User: The site I am studying on a DUF3055 domain-containing protein from Bacillales incertae sedis mixes exposed leucines with acidic and basic side chains. How does an antibody cover the greasy parts while satisfying the charges beside them?

Target: MALYEGVYEQTEQAQVRFIGMHTEDSMYDLGLLFSNQFFGKTMVINMQSGKSVLVDAEDLRNLEWLKETFSLRSLAEAERLAHFLEDHIPSLPWKPEY

Starting antibody Fv: VH: EVQLVESGGGLIQPGGSLRLSCAASGLTVSDSLMHWVRQAPGKGLEWVSVLDYDGNAYYADSVKGRFTISRNNSKNTLYLQMNSLRAEDTAIYYCARFFLSDDVSWGQGTLVTVSS VL: DIQMTQSPSSVSASVGDRVTITCRASQGINKRLAWYQQKPGKAPQLLIYAASNLKSGVPPRFSGSGSGTDFTLTITSLQPEDFASYYCQQRYNSYYPTFGGGTKVEIK

Here is the predicted structure of the unmutated complex.
């Protein structure tokens, strides 16, 4: 009786980009992890909390989702984050299908 | 599909008042930075005002104190109250949303003419 | 405010000509610049976003380049439908997205 069975294991060398931004009210310290395992999304890591989430360009259009997911205080903060991430996350919805 | 439809333009005498409306569909006005941009006849585009998510309003210097931007969330409609109108306020007024880099929406515009 | 200086104010050209329009920002705006085409009686239409990316449906004869303060819109082979006014807009400050003065492209 095993404690578990391994299903698969894969290894890759992946790019991680550490970025920071500040506004008049806030400082964001983020890690961006790019991996083939994310199927066109980018893992965005809050470097202070360690909380992470997969994000694509379409997710940036949903400011309510950004506000909730990143625990932001306002839609204005969510919009600033959306613009910041737009500069760093690949544009995806029309590319992965060809 | 986003649609922005302006209305309320017309002919007005200097010193008069006029209220423009922008009915929106395909976006929620309260979840957007909503702008007014104007264009005088034969002239370029001039940014006029923005209303943000919290209802904070900002204005170009040329209209401060005379124009008031506002919205009605239940009607999903943006407004521009224009007071103390001057001849130089004569323009086509556009309602617009400028969001992510490729996500831009304009209305068709409404003409305001200020003349004696 | 970020002031956008666009030149020339007008250009007279023939079908098939190459047209170049420039836009300069009063401070660095990275690549946060849009180009619009506007035909008489119509609202502006987004042509190029983020300085160099063509909006879907825009013909490849249009191209944009630049970063920081100096930006260029190029039309490599003018077509009859390209006679219009063109505007740059900085998108660096989302609250105050100011425009260039415009360039009217006319038939010679």

Expert: All structures and outcomes here are computed predictions, untested by experiment. Numbering runs sequentially along each chain, and residues without a heavy-chain or light-chain label belong to the target.

The site is mostly helical. Heavy-chain Tyr53 lies against Leu63, Leu75, Ala76 and Glu79, the heavy-chain CDR3 reaches Arg61 and Glu86, and light-chain Arg32 meets His83 and Asp87.

User: How would heavy-chain Tyr53Phe change the interaction with the target?

Expert: It is predicted to strengthen it. This CDR2 ring keeps its packing but loses its hydrogen bond to Glu79, which now bonds with light-chain Ser94. The hydroxyl seems dispensable on this largely nonpolar patch when the glutamate has another partner. This variant becomes the best design so far.

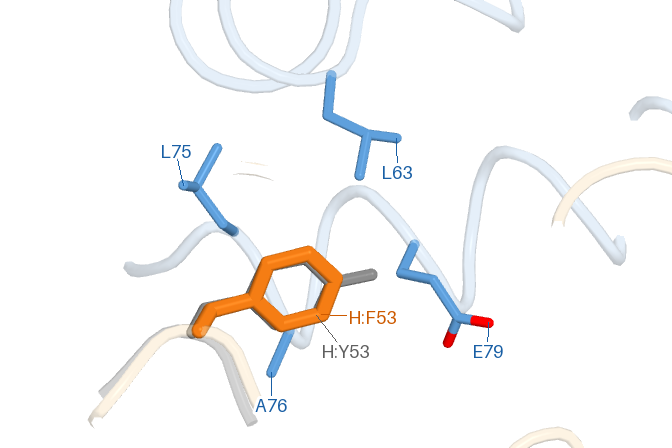
Heavy-chain Tyr53Phe beside Leu63, Leu75, Ala76 and Glu79, with the old side chain gray, the new one orange and target residues blue. The close-ups each come from a single predicted structure, whose polar contacts are dashed; the text follows the consensus of the predictions, so the two can differ.

User: Can I order heavy-chain Ser30Arg with Asp102Ser without worrying about losing binding?

Expert: No, predicted binding drops against the best design so far. Heavy-chain Ser30 only grazes Leu75, and arginine finds no lasting partner. Serine at heavy-chain 102 removes a negative charge near Glu86 but gives up a salt bridge to Arg61. That loss is a plausible cause, though the mutations are not separated.

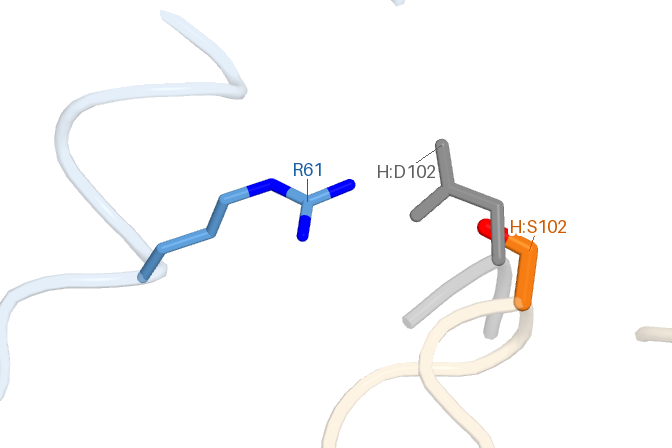
Heavy-chain Asp102Ser near Arg61.

User: Does heavy-chain Leu33Ile with Phe53Leu weaken binding?

Expert: Yes, sharply, in the model. Heavy-chain Leu33, in CDR1, normally rests against Glu79, as does the heavy-chain Phe53 ring. Both replacements are hydrophobic but differently shaped, and without a reliable pose their contacts cannot be read.

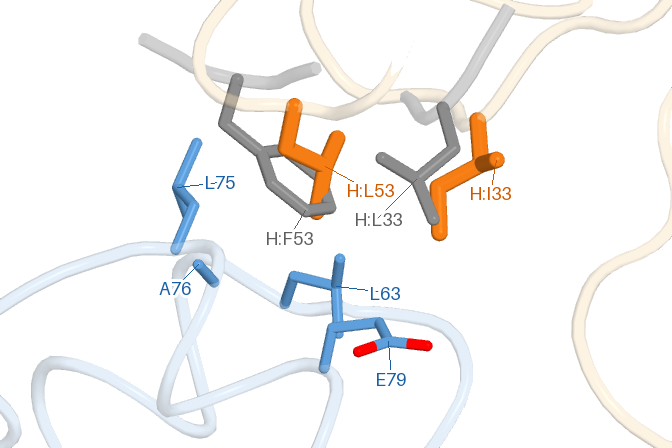
Heavy-chain Phe53Leu and Leu33Ile with Leu63, Leu75, Ala76 and Glu79.

User: What would heavy-chain Phe53Trp with light-chain Arg32Lys do to the interaction?

Expert: They are expected to weaken it. The larger ring loses Leu63, and the bond from light-chain Ser94 to Glu79 disappears. In the best design so far, light-chain Arg32 packs against and hydrogen-bonds to His83 and pairs with Glu86 and Asp87; here lysine keeps only Asp87. Either mutation could be responsible.

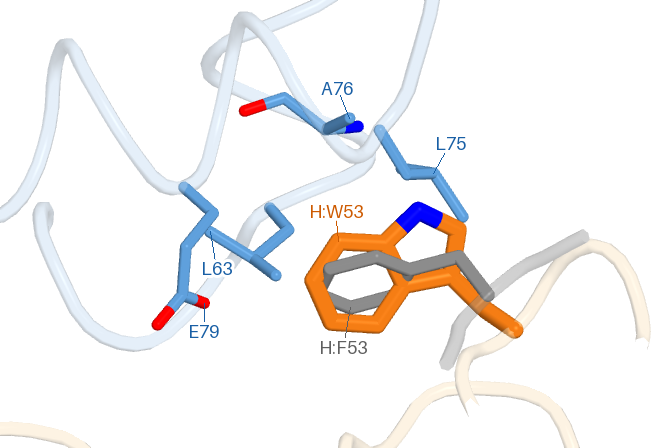
Heavy-chain Phe53Trp beside Leu63, Leu75, Ala76 and Glu79.

User: Is heavy-chain Leu33Tyr with Phe53Ile safe to order?

Expert: No, computed binding falls steeply. The pair adds bulk beside Glu79 and replaces the flat ring on the leucine patch with a branched side chain. Poor fit is possible, but no dependable pose shows it.

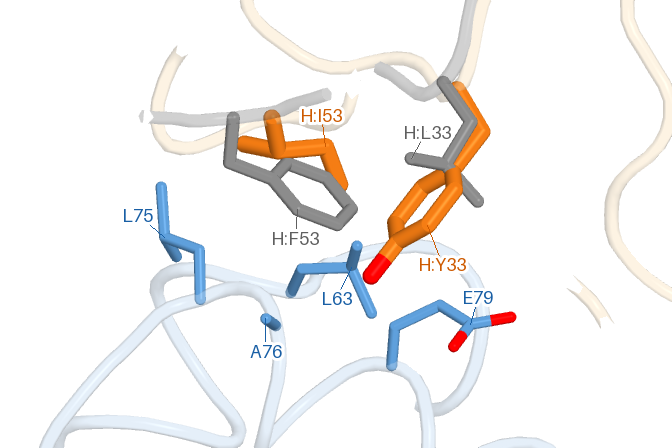
Heavy-chain Phe53Ile and Leu33Tyr with Leu63, Leu75, Ala76 and Glu79.

User: Does heavy-chain Ser101Tyr weaken binding?

Expert: No, predicted binding looks unaffected. This CDR3 serine hydrogen-bonds to Glu86 through both side chain and backbone. Tyrosine keeps the backbone bond, packs against Ala57, Glu86 and Ser91, and bonds to the Ile89 backbone. Light-chain Tyr49 also bonds to Ser91. There is evidently room for a ring, but the added contacts bring no clear gain, so the serine stays.

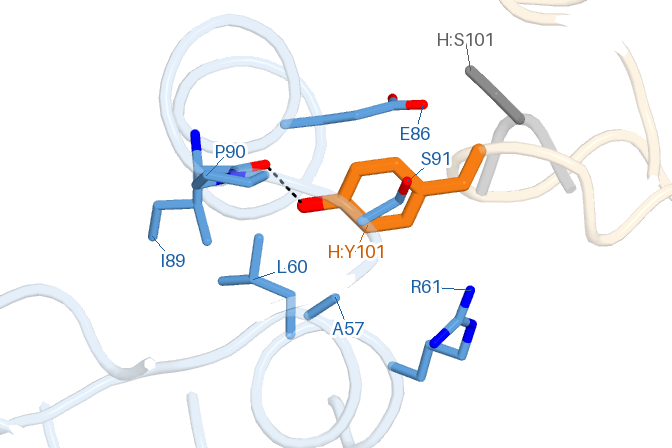
Heavy-chain Ser101Tyr among Ala57, Glu86, Ile89 and Ser91.

User: How would heavy-chain Phe53Met with Phe99Gln affect the interaction?

Expert: They would weaken it greatly, according to the prediction, and no trustworthy pose emerges. Heavy-chain Phe99 normally covers Arg61, Leu63 and Ala82. Replacing both rings that touch Leu63 with flexible side chains, one polar, may leave too little firm nonpolar surface.

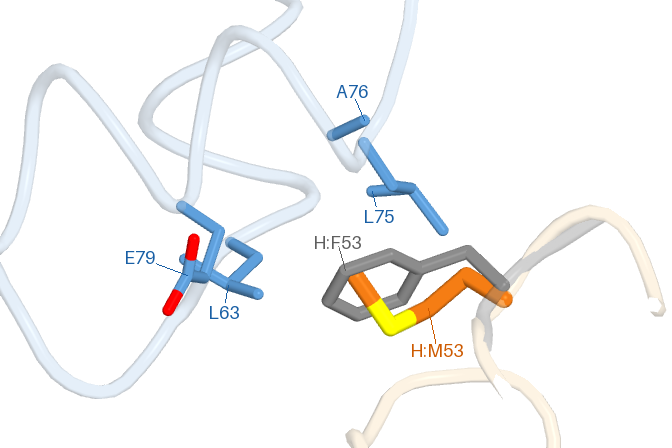
Heavy-chain Phe53Met, overlaid on the earlier design's pose, with Leu63, Leu75, Ala76 and Glu79.

User: Can I order heavy-chain Asp103Tyr without losing binding?

Expert: No, binding is predicted to drop. The aspartate's salt bridge to Arg61 goes, and tyrosine makes no stable contact. The antibody also shifts, moving heavy-chain Phe53 off Leu63, Leu75 and Ala76 and onto Arg80. The cost could come from the added bulk as well as the lost charge.

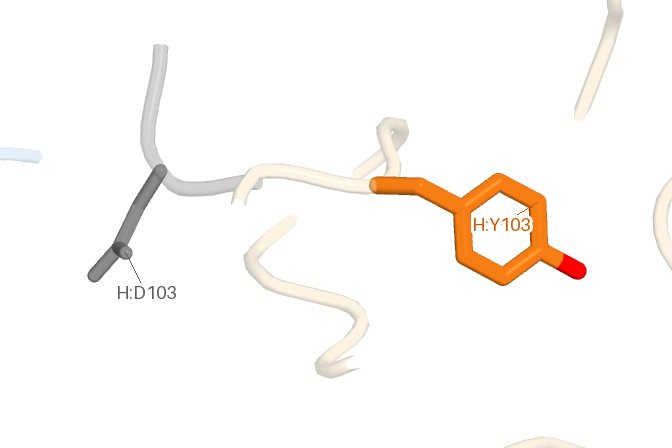
Heavy-chain Asp103Tyr, with the earlier binder overlaid on the variant's pose and no target residue close enough to draw.

User: Does light-chain Arg32Gln weaken binding?

Expert: Yes, the model says it does. Glutamine at this CDR1 position merely brushes Asp87, losing the His83 contacts and both salt bridges. The neighboring acids Glu86 and Asp87 appear to favor a long, positively charged partner.

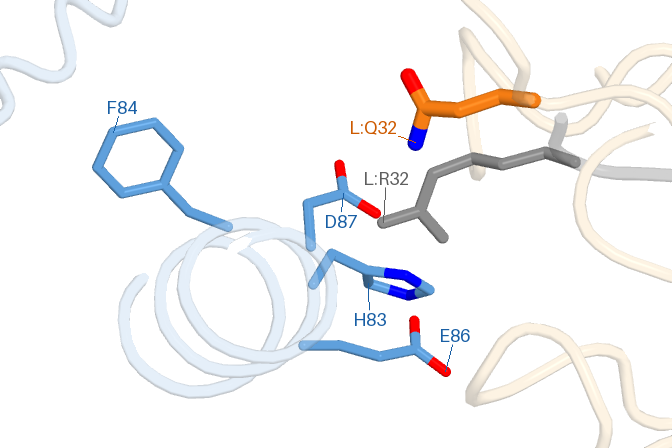
Light-chain Arg32Gln near His83, Glu86 and Asp87.

User: How would heavy-chain Phe53Leu alone change the interaction?

Expert: Predicted binding is essentially unchanged. Leucine keeps Leu75, Ala76 and Glu79 but misses Leu63, and light-chain Ser94 releases Glu79. New hydrogen bonds, from heavy-chain Asp54 to Ser74 and the light-chain Tyr92 backbone to His83, may compensate. Phenylalanine stays, but the earlier large loss with this mutation now points to heavy-chain Leu33Ile or the combination.

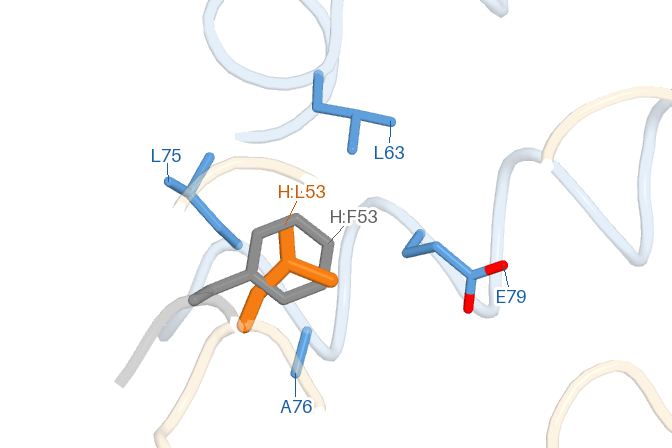
Heavy-chain Phe53Leu beside Leu63, Leu75, Ala76 and Glu79.

User: Could I order heavy-chain Ser101Ala without sacrificing binding?

Expert: Yes, modelled binding holds steady. Alanine loses the side-chain hydrogen bond to Glu86 and keeps the backbone one, suggesting that the serine hydroxyl contributes little. The best design so far is unchanged.

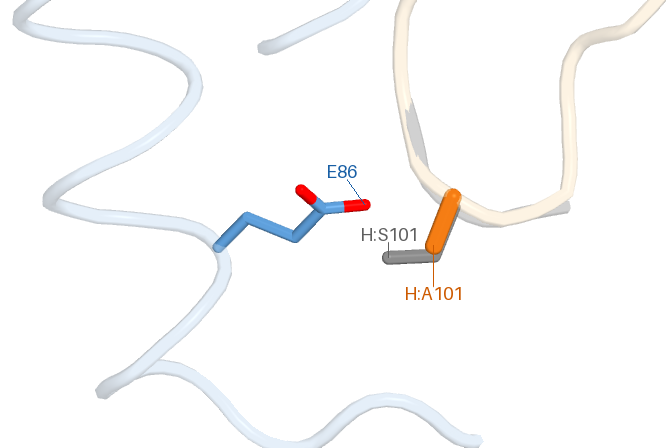
Heavy-chain Ser101Ala next to Glu86.

User: Does heavy-chain Ser101Ile with Asp102Glu weaken binding?

Expert: Yes, the predicted loss is large, and the pose becomes uncertain. The original residues hold Glu86 and Arg61, respectively. Isoleucine branches close to the backbone and might disturb the loop, while the longer glutamate might misplace its charge. Neither explanation is isolated.

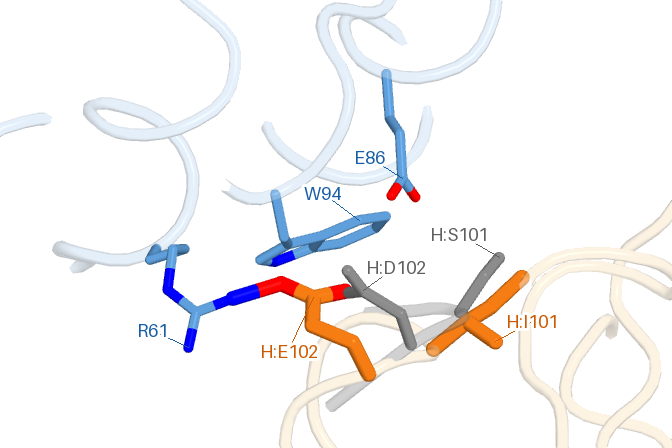
Heavy-chain Asp102Glu and Ser101Ile with Arg61, Glu86 and Trp94.

User: How would heavy-chain Leu100Asn with Asp103Tyr alter the interaction?

Expert: They are predicted to weaken it severely, leaving no credible pose. Heavy-chain Leu100 normally nestles among Leu60, Arg61, Ala82 and Glu86. The tyrosine mutation, which removes a salt bridge to Arg61, costs less alone, so a polar asparagine in this packed position probably adds to the damage.

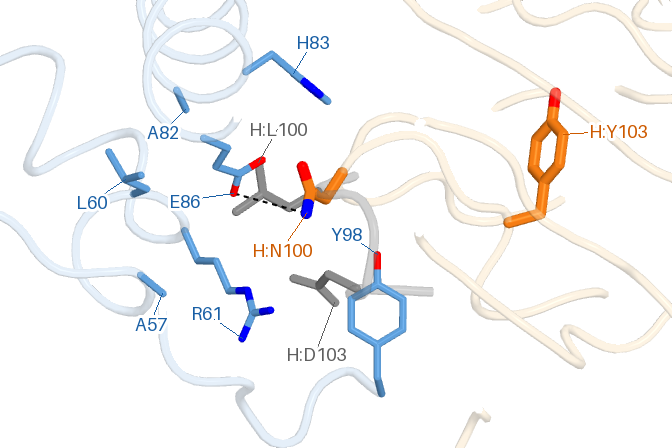
Heavy-chain Leu100Asn and Asp103Tyr with Leu60, Arg61, Ala82 and Glu86.

User: Can I order heavy-chain Phe53Asn with Ser101Ile and keep binding?

Expert: No, a large drop is expected. Asparagine is a poor chemical match for the leucine patch, and isoleucine again alters the residue bonded to Glu86. With no reliable pose, the blame cannot be divided.

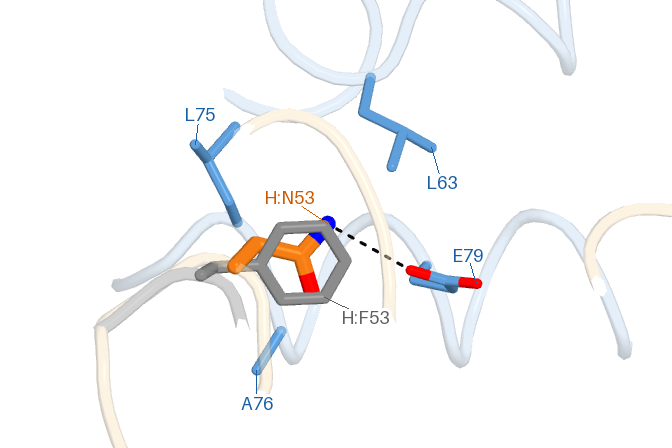
Heavy-chain Phe53Asn beside Leu63, Leu75, Ala76 and Glu79.

User: Does heavy-chain Ser101Tyr with light-chain Arg32Lys weaken binding?

Expert: No, the pair strengthens predicted binding, and both mutations are kept. The tyrosine retains the serine's backbone bond to Glu86, bonds to the Ile89 backbone, and packs against Ala57, Leu60, Arg61, Glu86 and Ser91. Lysine loses arginine's hydrogen bond to the His83 side chain but keeps the bond to its backbone and both salt bridges. Light-chain Tyr49 gains contact with Ser91, while heavy-chain Asp103 releases Arg61, so that bridge seems dispensable here.

The tyrosine alone makes little difference and the lysine is never tried alone, so the credit goes to the pair.

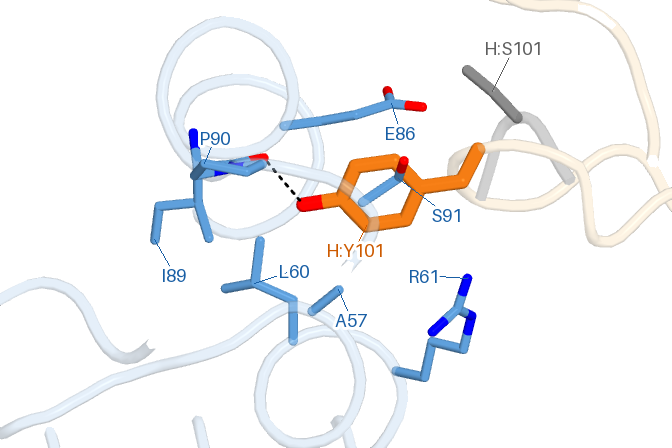
Heavy-chain Ser101Tyr among Ala57, Leu60, Arg61, Glu86, Ile89 and Ser91.

User: Which design is best overall, and what does this target want?

Expert: The best carries heavy-chain Tyr53Phe and Ser101Tyr with light-chain Arg32Lys. It is predicted to bind far better than the start, with moderate confidence in the interface.

Final design: VH: EVQLVESGGGLIQPGGSLRLSCAASGLTVSDSLMHWVRQAPGKGLEWVSVLDFDGNAYYADSVKGRFTISRNNSKNTLYLQMNSLRAEDTAIYYCARFFLYDDVSWGQGTLVTVSS VL: DIQMTQSPSSVSASVGDRVTITCRASQGINKKLAWYQQKPGKAPQLLIYAASNLKSGVPPRFSGSGSGTDFTLTITSLQPEDFASYYCQQRYNSYYPTFGGGTKVEIK

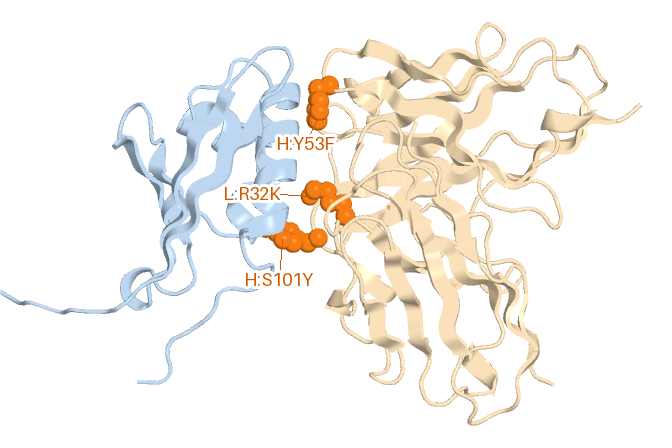
The final complex, with the target pale blue, the binder pale orange and the mutated side chains as orange spheres.

The predictions favor nonpolar packing flanked by matched charges. Heavy-chain 53 suits phenylalanine against Leu63, Leu75 and Ala76, with leucine tolerated. Heavy-chain Leu33, Phe99 and Leu100 supply further packing and look worth keeping, though each is changed only alongside another mutation.

They also favor a positive charge at light-chain 32 for Glu86 and Asp87, and probably aspartate at heavy-chain 102 for Arg61. Heavy-chain 101 keeps its backbone bond to Glu86 as serine, alanine or tyrosine, with tyrosine doing best alongside light-chain Lys32.

They argue against glutamine at light-chain 32 and tyrosine at heavy-chain 103 and, less directly, against isoleucine at heavy-chain 101 or polar replacements for the nonpolar heavy-chain residues that pack on the target.